# Fitting an antibody to holo-[acyl-carrier-protein] synthase

This site on holo-[acyl-carrier-protein] synthase from Aquifex aeolicus posed a problem of mixed chemistry. Its helices and loops displayed nonpolar side chains, which favor burial, beside charges and backbone groups, which need new partners when they lose water.

Target sequence: MIGVDIVKNERIKDALERFGDKFLDRIYTKRELEYCYAHCDFLPCLAARWAGKEAVLKAFYTEFKIFLRFKEIEILGNRGRPPTVVINREGVEEILKNYEVIVSLSHERDYSVAVAYIKKKS

Starting antibody Fv: VH: QVQLVQSGAEVKKPGSSVKVSCKASGYTFRNYQISWVRQAPGQGLEYLGYIVPIIGLTNYNDKFKGRVTITADKSTSTAYMELSSLRSEDTAVYYCARSSILTSNSLFDVWGQGTMVTVSS VL: DVVMTQSPLSLPVTLGQPASISCRSSQSLLDDFGDSNLYWFQQRPGQSPRRLIYKASNRDSGVPDRFSGSGSGTDFTLKISRVEAEDVGVYYCMQALETPYTFGQGTKLEIK

Predicted starting complex, target first:
């Protein structure tokens, strides 16, 4: 199953201005925030992870009819390598034994895009 | 206008501590990360750590493990760097610098004027 | 830690001539978006550092267009097309891909 999402980076900026730490606490894990804030370019990093979480959420619902929360979807950066997706949700252990969740991220100046792919393990 | 104004020069004895302040004005303090960088006389630049005041997140260079503490007071728009167990090799100019969490490409876009810390017996 | 190596460390230049400063990292500075997390700073005598270039090639506002940055991954260059007297100072590259952020040794640019 494939999920895709595109996010205008300005939307993340607007959410930060309006909601501050409440926005960050509801959407991102500590590990994601640590990664992005160690990065020189915080806004695209946060926007891409938002798009990645949306893409995974869509794909996971379409395949399994399970609504994940954003904090249950963790998108971990790997320097010079594709990011790793971790699903932190009780009750989906059998799904995660049999399926791999993959994400690819990209951004331009104003937009971030993510593609999520759920494939059955061999 | 945007400024980072640091506390004045300090002379310290080995084994003591120093706390340098960095007061921000002309912008919304909580929207920025504050980093600390030092420069020994005639030497290059060295990263100490940062604080993200909006969430209280800190990061420290492991070279200084246990000796550096970075804090922020949002009510006064001021960041602090405390270095303990001072040694003569800690003699340096200490800088603060900011990075926006709201806009792209803002890493270290404004620097403080620097604070000379001299450690001698 | 990522090691940043600059060359040359001392750069005497005749006014109006070009200058070129090399910066090499011990590992790739590409992030998961394909951006190179390499920054250039200028420190004039007696002053705080000033950012010139962000993300390897992007010039800051107010920086003269005679300054340009290039490179990707591990090898980066700062060029000054025609050196002026006000360009005297020390130039630093810095990586910000991962903490601790690390700087090159600095290149002292002088007018001969």
């Amino acid at each position: 199953m494939i999920g895709v999402d595109i996010v205008k980076n300005e939307r993340i900026k607007d959410a930060l201005e309006r909601f501050g730490d409440k926005f960050l606490d509801r959407i991102y894990t500590k590990r994601e925030l640590e990664y992005c804030y160690a990065h020189c370019d915080f806004l695209p990093c946060l926007a891409a992870r938002w798009a990645g979480k949306e893409a995974v959420l869509k794909a996971f619902y379409t395949e399994f009819k399970i609504f994940l929360r954003f904090k249950e979807i963790e998108i971990l950066g790997n320097r010079g390598r594709p990011p790793t997706v971790v699903i932190n949700r009780e009750g989906v252990e059998e799904i995660l034994k049999n399926y791999e969740v993959i994400v690819s991220l990209s951004h331009e100046r104003d937009y971030s895009v993510a593609v999520a792919y759920i494939k059955k393990k061999s | 206008q945007v400024q980072l104004v640091q506390s004045g020069a300090e002379v310290k004895k080995p084994g003591s501590s120093v706390k340098v302040s960095c007061k921000a004005s002309g912008y919304t303090f909580r929207n920025y990360q504050i980093s600390w960088v030092r420069q020994a006389p005639g030497q290059g630049l060295e990263y100490l750590g940062y604080i993200v005041p909006i969430i209280g997140l800190t990061n420290y260079n492991d070279k200084f493990k246990g000796r550096v503490t970075i804090t922020a007071d949002k009510s006064t728009s001021t960041a602090y760097m405390e270095l303990s167990s001072l040694r003569s090799e800690d003699t340096a100019v200490y800088y603060c610098a900011r990075s926006s969490i709201l806009t792209s490409n803002s890493l270290f876009d404004v620097w403080g004027q620097g604070t000379m810390v001299t450690v001698s017996s | 830690d990522v090691v940043m190596t600059q060359s040359p460390l001392s750069l005497p230049v005749t006014l109006g001539q070009p200058a070129s400063i090399s910066c090499r990292s011990s590992q790739s500075l590409l992030d998961d978006f394909g951006d190179s997390n390499l920054y250039w700073f200028q420190q004039r005598p007696g002053q705080s550092p000033r950012r010139l270039i962000y993300k390897a090639s992007n010039r800051d506002s107010g920086v003269p267009d005679r300054f340009s940055g290039s490179g990707s991954g591990t090898d980066f260059t700062l060029k000054i097309s025609r050196v002026e007297a006000e360009d005297v100072g020390v130039y630093y590259c810095m990586q910000a891909l991962e903490t601790p952020y690390t700087f090159g040794q600095g290149t002292k640019l002088e007018i001969k």

All structures were computed, and each swap's effect was deduced from a model's rating of the interface, with nothing measured. Numbering runs sequentially along each chain. Antibody residues are marked heavy or light, and all others belong to the target. Each candidate was made from the best design so far, the parent.

## Phenylalanine, leucine and glutamate at heavy 33, 101 and 104

The first candidate had phenylalanine in place of heavy Gln33, leucine in place of heavy Ile101 and glutamate in place of heavy Ser104. The glutamine had touched Phe42, the isoleucine Tyr37 and Phe42, and the serine had hydrogen-bonded to Asp41. It ranked lower. No reliable pose emerged, so repulsion between glutamate and Asp41 remained only one possible cause.

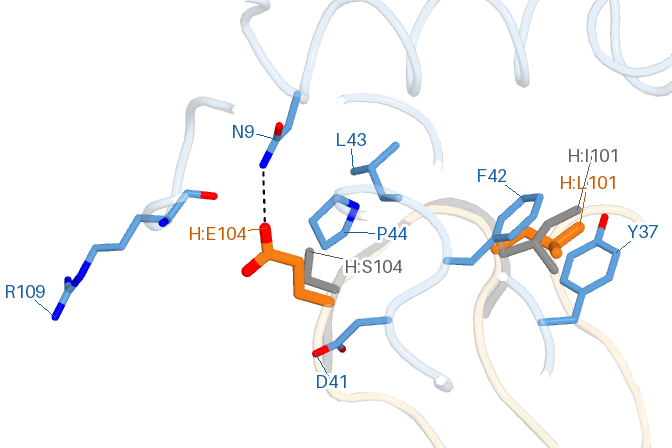
Heavy Glu104 and heavy Leu101 near Tyr37, Asp41 and Phe42, with old side chains gray, new ones orange and target residues blue. In every panel, a dashed line is a polar contact in that particular model; the text goes by what most predictions agree on, which may be fewer bonds.

## Glutamate at heavy 102

Heavy Leu102 lay against Lys13, Leu16 and Glu17. Glutamate in its place left the ranking about level, and the parent stayed. The acid only grazed Asp41, but the antibody shifted and formed polar contacts through its first heavy loop, perhaps in compensation.

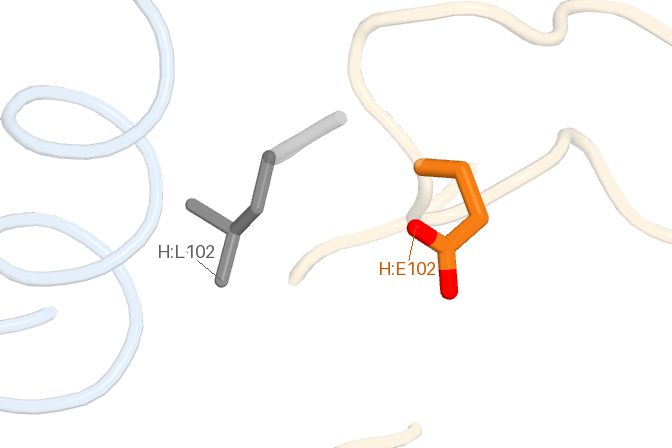
Glutamate in place of heavy Leu102, with the old binder overlaid on the new pose.

## Arginine at heavy 54

Arginine in place of heavy Ile54, which rested on Gly20 and Asp21, brought a predicted loss. It formed a salt bridge with Asp21, but heavy Leu102 left Leu16 and Glu17, a disturbance that may have outweighed the new pairing.

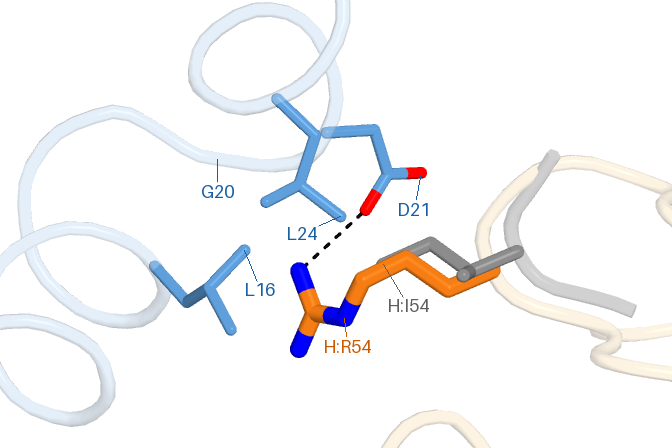
Arginine in place of heavy Ile54, near Leu16 and Asp21.

## Arginine at heavy 104

With arginine in place of heavy Ser104, a hydrogen-bond partner of Asp41, the modelled interaction got weaker. Arginine bonded to the backbone of Tyr37, Ala38 and Cys40, but the pose moved and heavy Ile55 lost Asp21 and Tyr37. The rearrangement possibly cost more than the bonds returned.

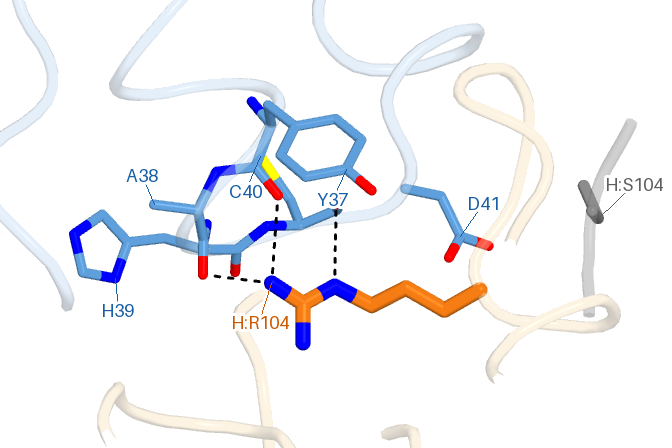
Arginine in place of heavy Ser104, near Tyr37 through Asp41, with the old binder overlaid.

## Leucine and tyrosine at heavy 33 and 102, aspartate at light 33

This candidate carried leucine in place of heavy Gln33, tyrosine in place of heavy Leu102 and aspartate in place of light Phe33. The old residues had touched, respectively, Phe42, the Lys13 helix, and Pro44 with His107. It was superior by the score and became the parent.

The leucine kept Phe42, the tyrosine covered Lys13 and Leu16 while its backbone bonded to that of Leu43, and the aspartate hydrogen-bonded to His107, though close to the like-charged Asp41. The added hydrogen bonds may have helped, but no single swap could be credited.

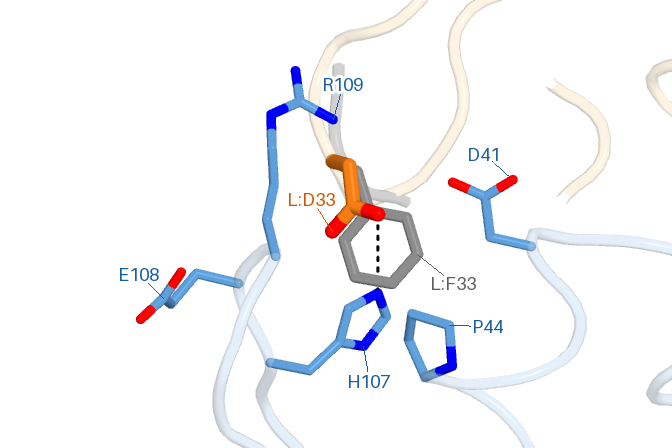
Aspartate in place of light Phe33, near Asp41, Pro44 and His107, with the old binder overlaid.

## Lysine and tryptophan at heavy 54 and 103, glycine at light 33

Lysine went in place of heavy Ile54, beside Gly20 and Asp21; tryptophan in place of heavy Thr103, which brushed Phe42; and glycine in place of light Asp33, the partner of His107. The ranking hardly moved, and none was kept. Lysine paired with Asp21 and tryptophan spread across Asp41, Leu43, Pro44 and Arg109, possibly offset by the lost His107 bond.

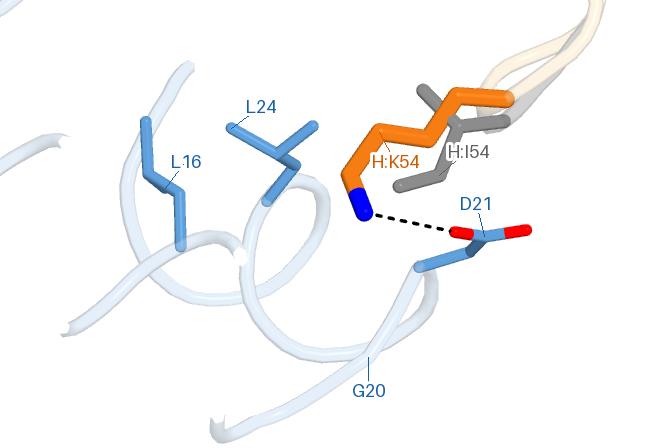
Lysine in place of heavy Ile54, near Asp21 and Leu24.

## Leucine at heavy 102

Heavy Tyr102 contacted Lys13, Leu16 and the Leu43 backbone. Restoring leucine in its place caused a large predicted loss and left the pose uncertain. This particular parent apparently depended on the tyrosine.

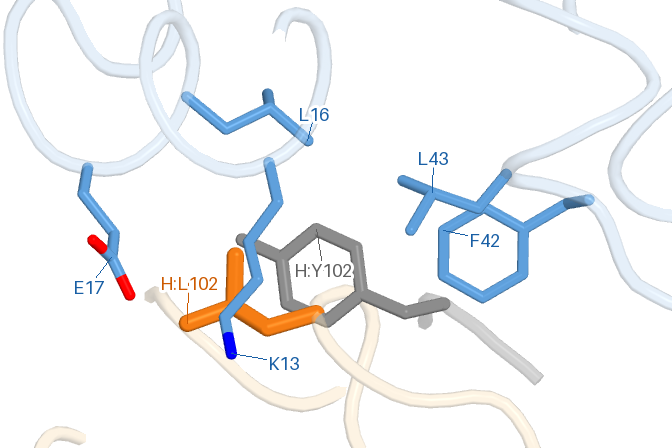
Leucine in place of heavy Tyr102, near Lys13, Leu16 and Leu43.

## Valine at light 99

Light Thr99 leaned on Ala38, their backbones hydrogen-bonded. Valine in its place ranked about the same and was not adopted. Both contacts survived with this similarly shaped residue, suggesting that the hydroxyl was dispensable.

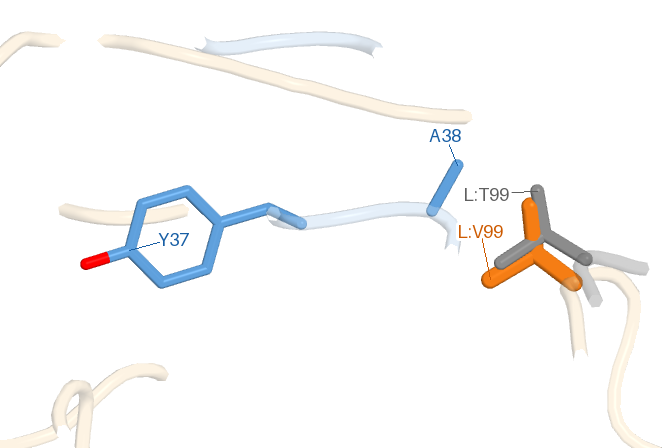
Valine in place of light Thr99, near Tyr37 and Ala38.

## Tryptophan at light 35

Tryptophan in place of light Asp35, which was salt-bridged to Arg109, left the modelled interaction essentially unchanged, so the parent stood. The ring found no lasting contact, but a new bridge from light Asp32 to Arg79 may have compensated.

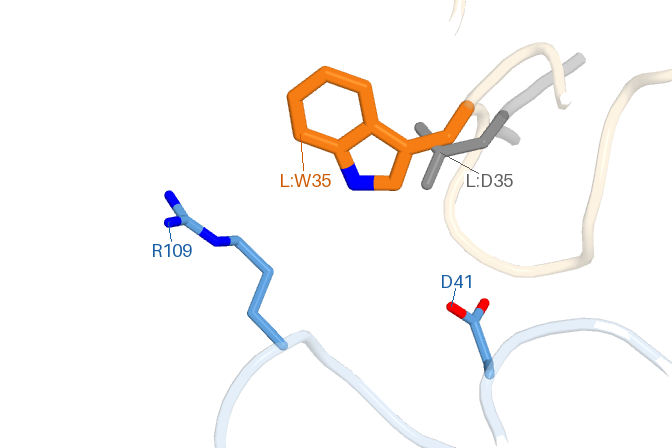
Tryptophan in place of light Asp35, near Asp41 and Arg109.

## Arginine at heavy 104, revisited

In this parent, heavy Ser104 only skimmed Phe42. Arginine in its place was neutral by the score and was set aside. It bonded to the Cys40 backbone and lay along Cys40 and Phe42, while heavy Ile54 lost Gly20 and Asp21, apparently an even exchange.

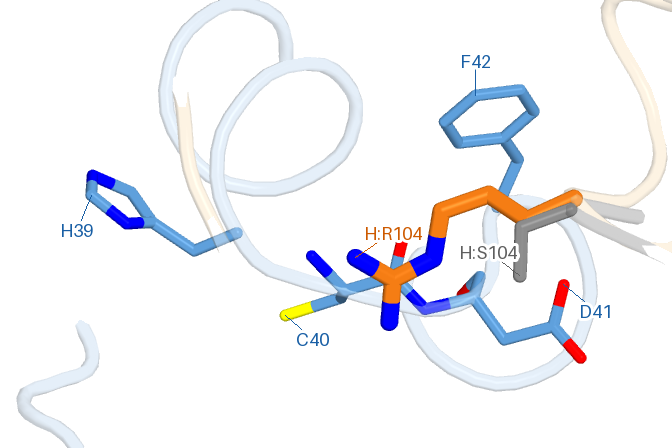
Arginine in place of heavy Ser104, near Cys40, Asp41 and Phe42.

## Lysine at heavy 55

Heavy Ile55 nestled against the target's Asp21, Leu24 and Leu33. Lysine in its place was probably inferior by the score. It bridged to Asp25 but also approached Lys71, whose positive charge may have opposed it.

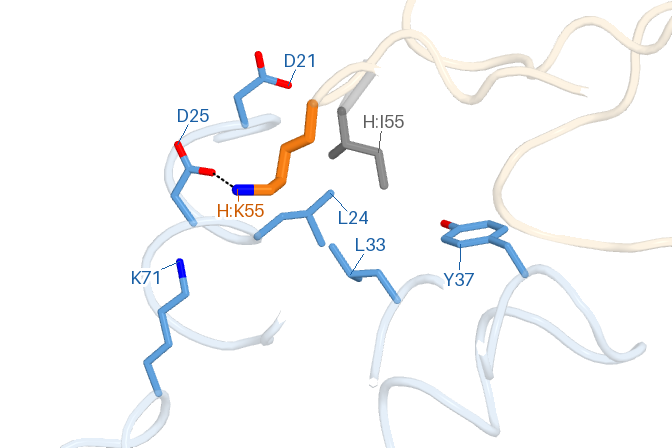
Lysine in place of heavy Ile55, near Leu24, Asp25 and Lys71.

## Tryptophan at heavy 50

Heavy Tyr50 touched Tyr37 and hydrogen-bonded to its backbone. Tryptophan in its place gave neither predicted gain nor loss, and tyrosine stayed. The larger ring retained the packing without the bond, suggesting that aromatic contact sufficed here.

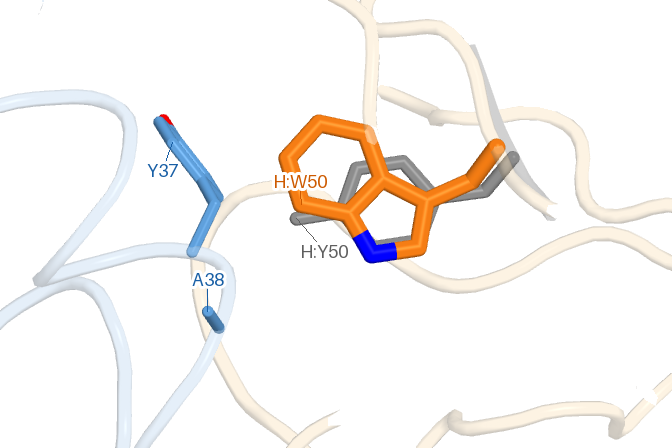
Tryptophan in place of heavy Tyr50, near Tyr37 and Ala38.

## Leucine and lysine at heavy 102 and 104, tyrosine at light 33

Here leucine stood in place of heavy Tyr102, which had met Lys13, Leu16 and Leu43; lysine in place of heavy Ser104, at the edge of Phe42; and tyrosine in place of light Asp33, bonded to His107 near Asp41. The modelled interaction got stronger, making this the parent.

Leucine preserved the Leu43 backbone bond. Lysine bonded to the Cys40 backbone and stretched along Asp41 and Phe42, while tyrosine covered Asp41, Pro44 and His107. Because leucine alone had ranked far lower, the other swaps together evidently made the difference, plausibly by improving packing and easing repulsion around Asp41.

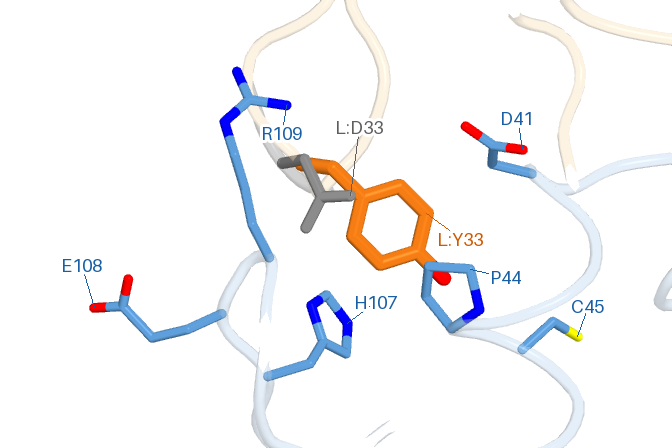
Tyrosine in place of light Asp33, near Asp41, Pro44 and His107.

## Tryptophan at heavy 57

Heavy Leu57 fitted against the target's Leu33, Glu34 and Tyr37. With tryptophan in its place, the candidate ranked far lower. The ring may have been too bulky, although there was no dependable pose to show it.

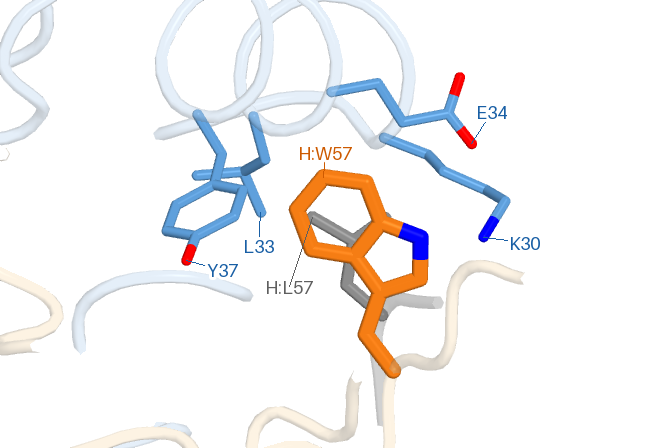
Tryptophan in place of heavy Leu57, near target Leu33, Glu34 and Tyr37.

## Glycine at light 99

Glycine in place of light Thr99, still resting on and bonded to Ala38, was far inferior by the score. The backbone bond persisted, but the packing vanished. Given valine's tolerance earlier, a branched side chain probably served to cover Ala38 or steady the loop.

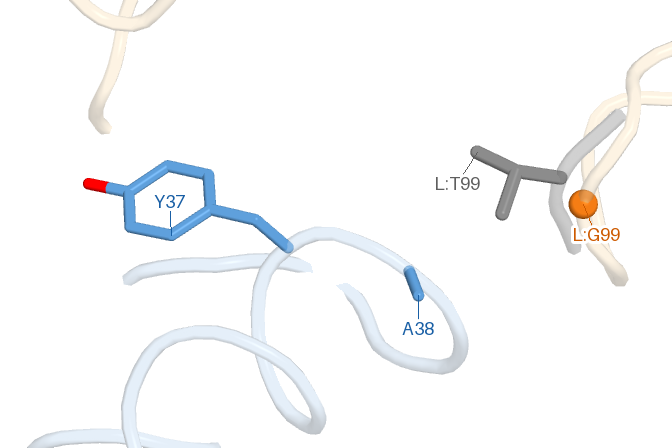
Glycine in place of light Thr99, near Tyr37 and Ala38.

## Lysine, tyrosine and phenylalanine at heavy 30, 101 and 102

This candidate had lysine in place of heavy Arg30, which grazed Leu16 and Gly20; tyrosine in place of heavy Ile101, on Tyr37; and phenylalanine in place of heavy Leu102, at Lys13 and Leu43. The modelled interaction got much weaker. No trustworthy pose remained, so crowding by the adjacent rings was only a conjecture.

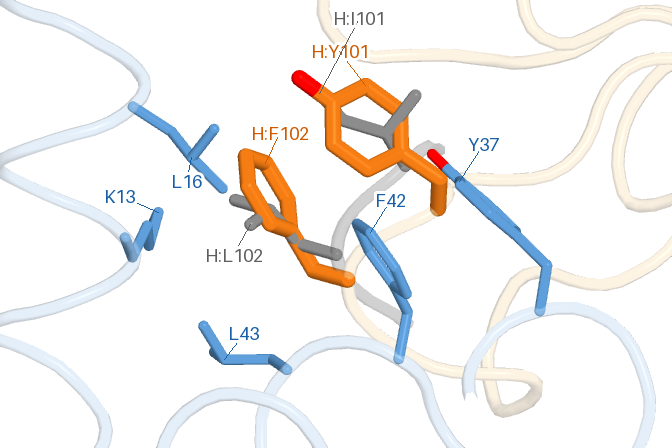
Swaps to heavy Tyr101 and heavy Phe102, near Lys13, Tyr37 and Leu43.

## Isoleucine and leucine at heavy 57 and 101, phenylalanine at light 33

Isoleucine went in place of heavy Leu57 and leucine in place of heavy Ile101, both neighbors of Tyr37, with phenylalanine in place of light Tyr33, over Asp41, Pro44 and His107. A large predicted loss followed. Phenylalanine kept those partners, but heavy Ile57 missed Tyr37, and heavy Leu33 lost Tyr37 and Phe42. Altered branching may have disturbed that cluster, though the swaps were not separated.

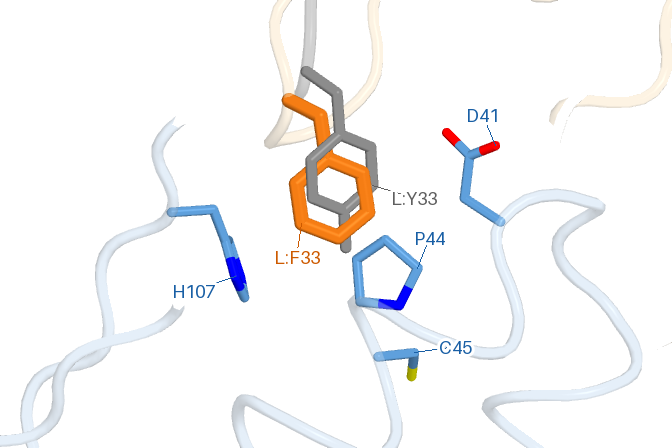
Phenylalanine in place of light Tyr33, near Asp41, Pro44 and His107.

## Methionine at heavy 33

Heavy Leu33 lay on Tyr37 and Phe42. Methionine in its place ranked higher and was kept. It touched the same rings, while heavy Ile54 gained Gly20 and heavy Ile101 gained Leu16. Its flexible, unbranched chain perhaps let the neighboring loops settle more closely.

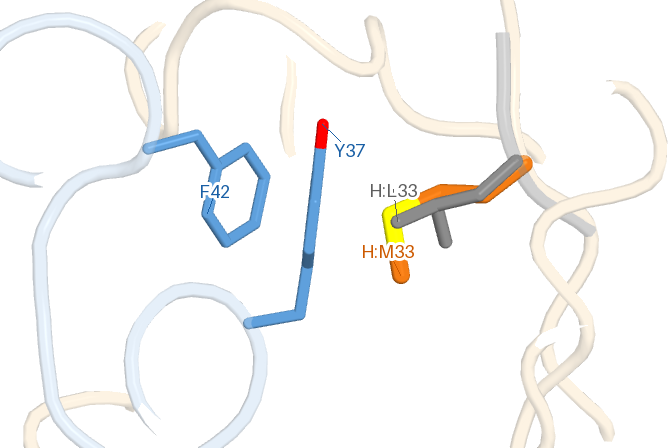
Methionine in place of heavy Leu33, near Tyr37 and Phe42.

## The resulting design and the site's preferences

That candidate was the best overall and ranked far above the start. It carried heavy Met33, heavy Lys104 and light Tyr33, with heavy 102 back at its original leucine.

Final sequence: VH: QVQLVQSGAEVKKPGSSVKVSCKASGYTFRNYMISWVRQAPGQGLEYLGYIVPIIGLTNYNDKFKGRVTITADKSTSTAYMELSSLRSEDTAVYYCARSSILTKNSLFDVWGQGTMVTVSS VL: DVVMTQSPLSLPVTLGQPASISCRSSQSLLDDYGDSNLYWFQQRPGQSPRRLIYKASNRDSGVPDRFSGSGSGTDFTLKISRVEAEDVGVYYCMQALETPYTFGQGTKLEIK

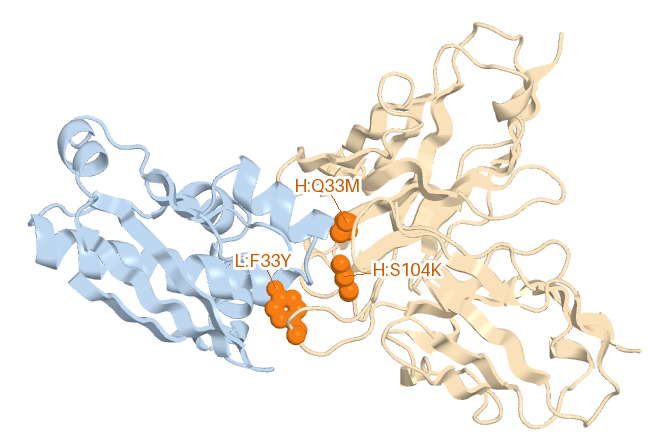
The final complex, with the target pale blue, the binder pale orange and side chains that differ from the start as orange spheres.

The predictions favored a closely fitted nonpolar surface around Tyr37 and Phe42: methionine at heavy 33, an aromatic ring at heavy 50, leucine at heavy 57 and isoleucine at heavy 101. Isoleucines at heavy 54 and 55 suited the adjoining surface, and threonine or valine at light 99 covered Ala38. Around Asp41, they favored heavy Lys104 together with light Tyr33, a setting in which leucine served at heavy 102, against Lys13 and Leu16.

They disfavored tryptophan at heavy 57, glycine at light 99, arginine at heavy 54 and probably lysine at heavy 55, as well as the combined swaps that altered heavy Ile101. New salt bridges alone brought no predicted gain, and preserving the fit around Tyr37 appeared to matter more.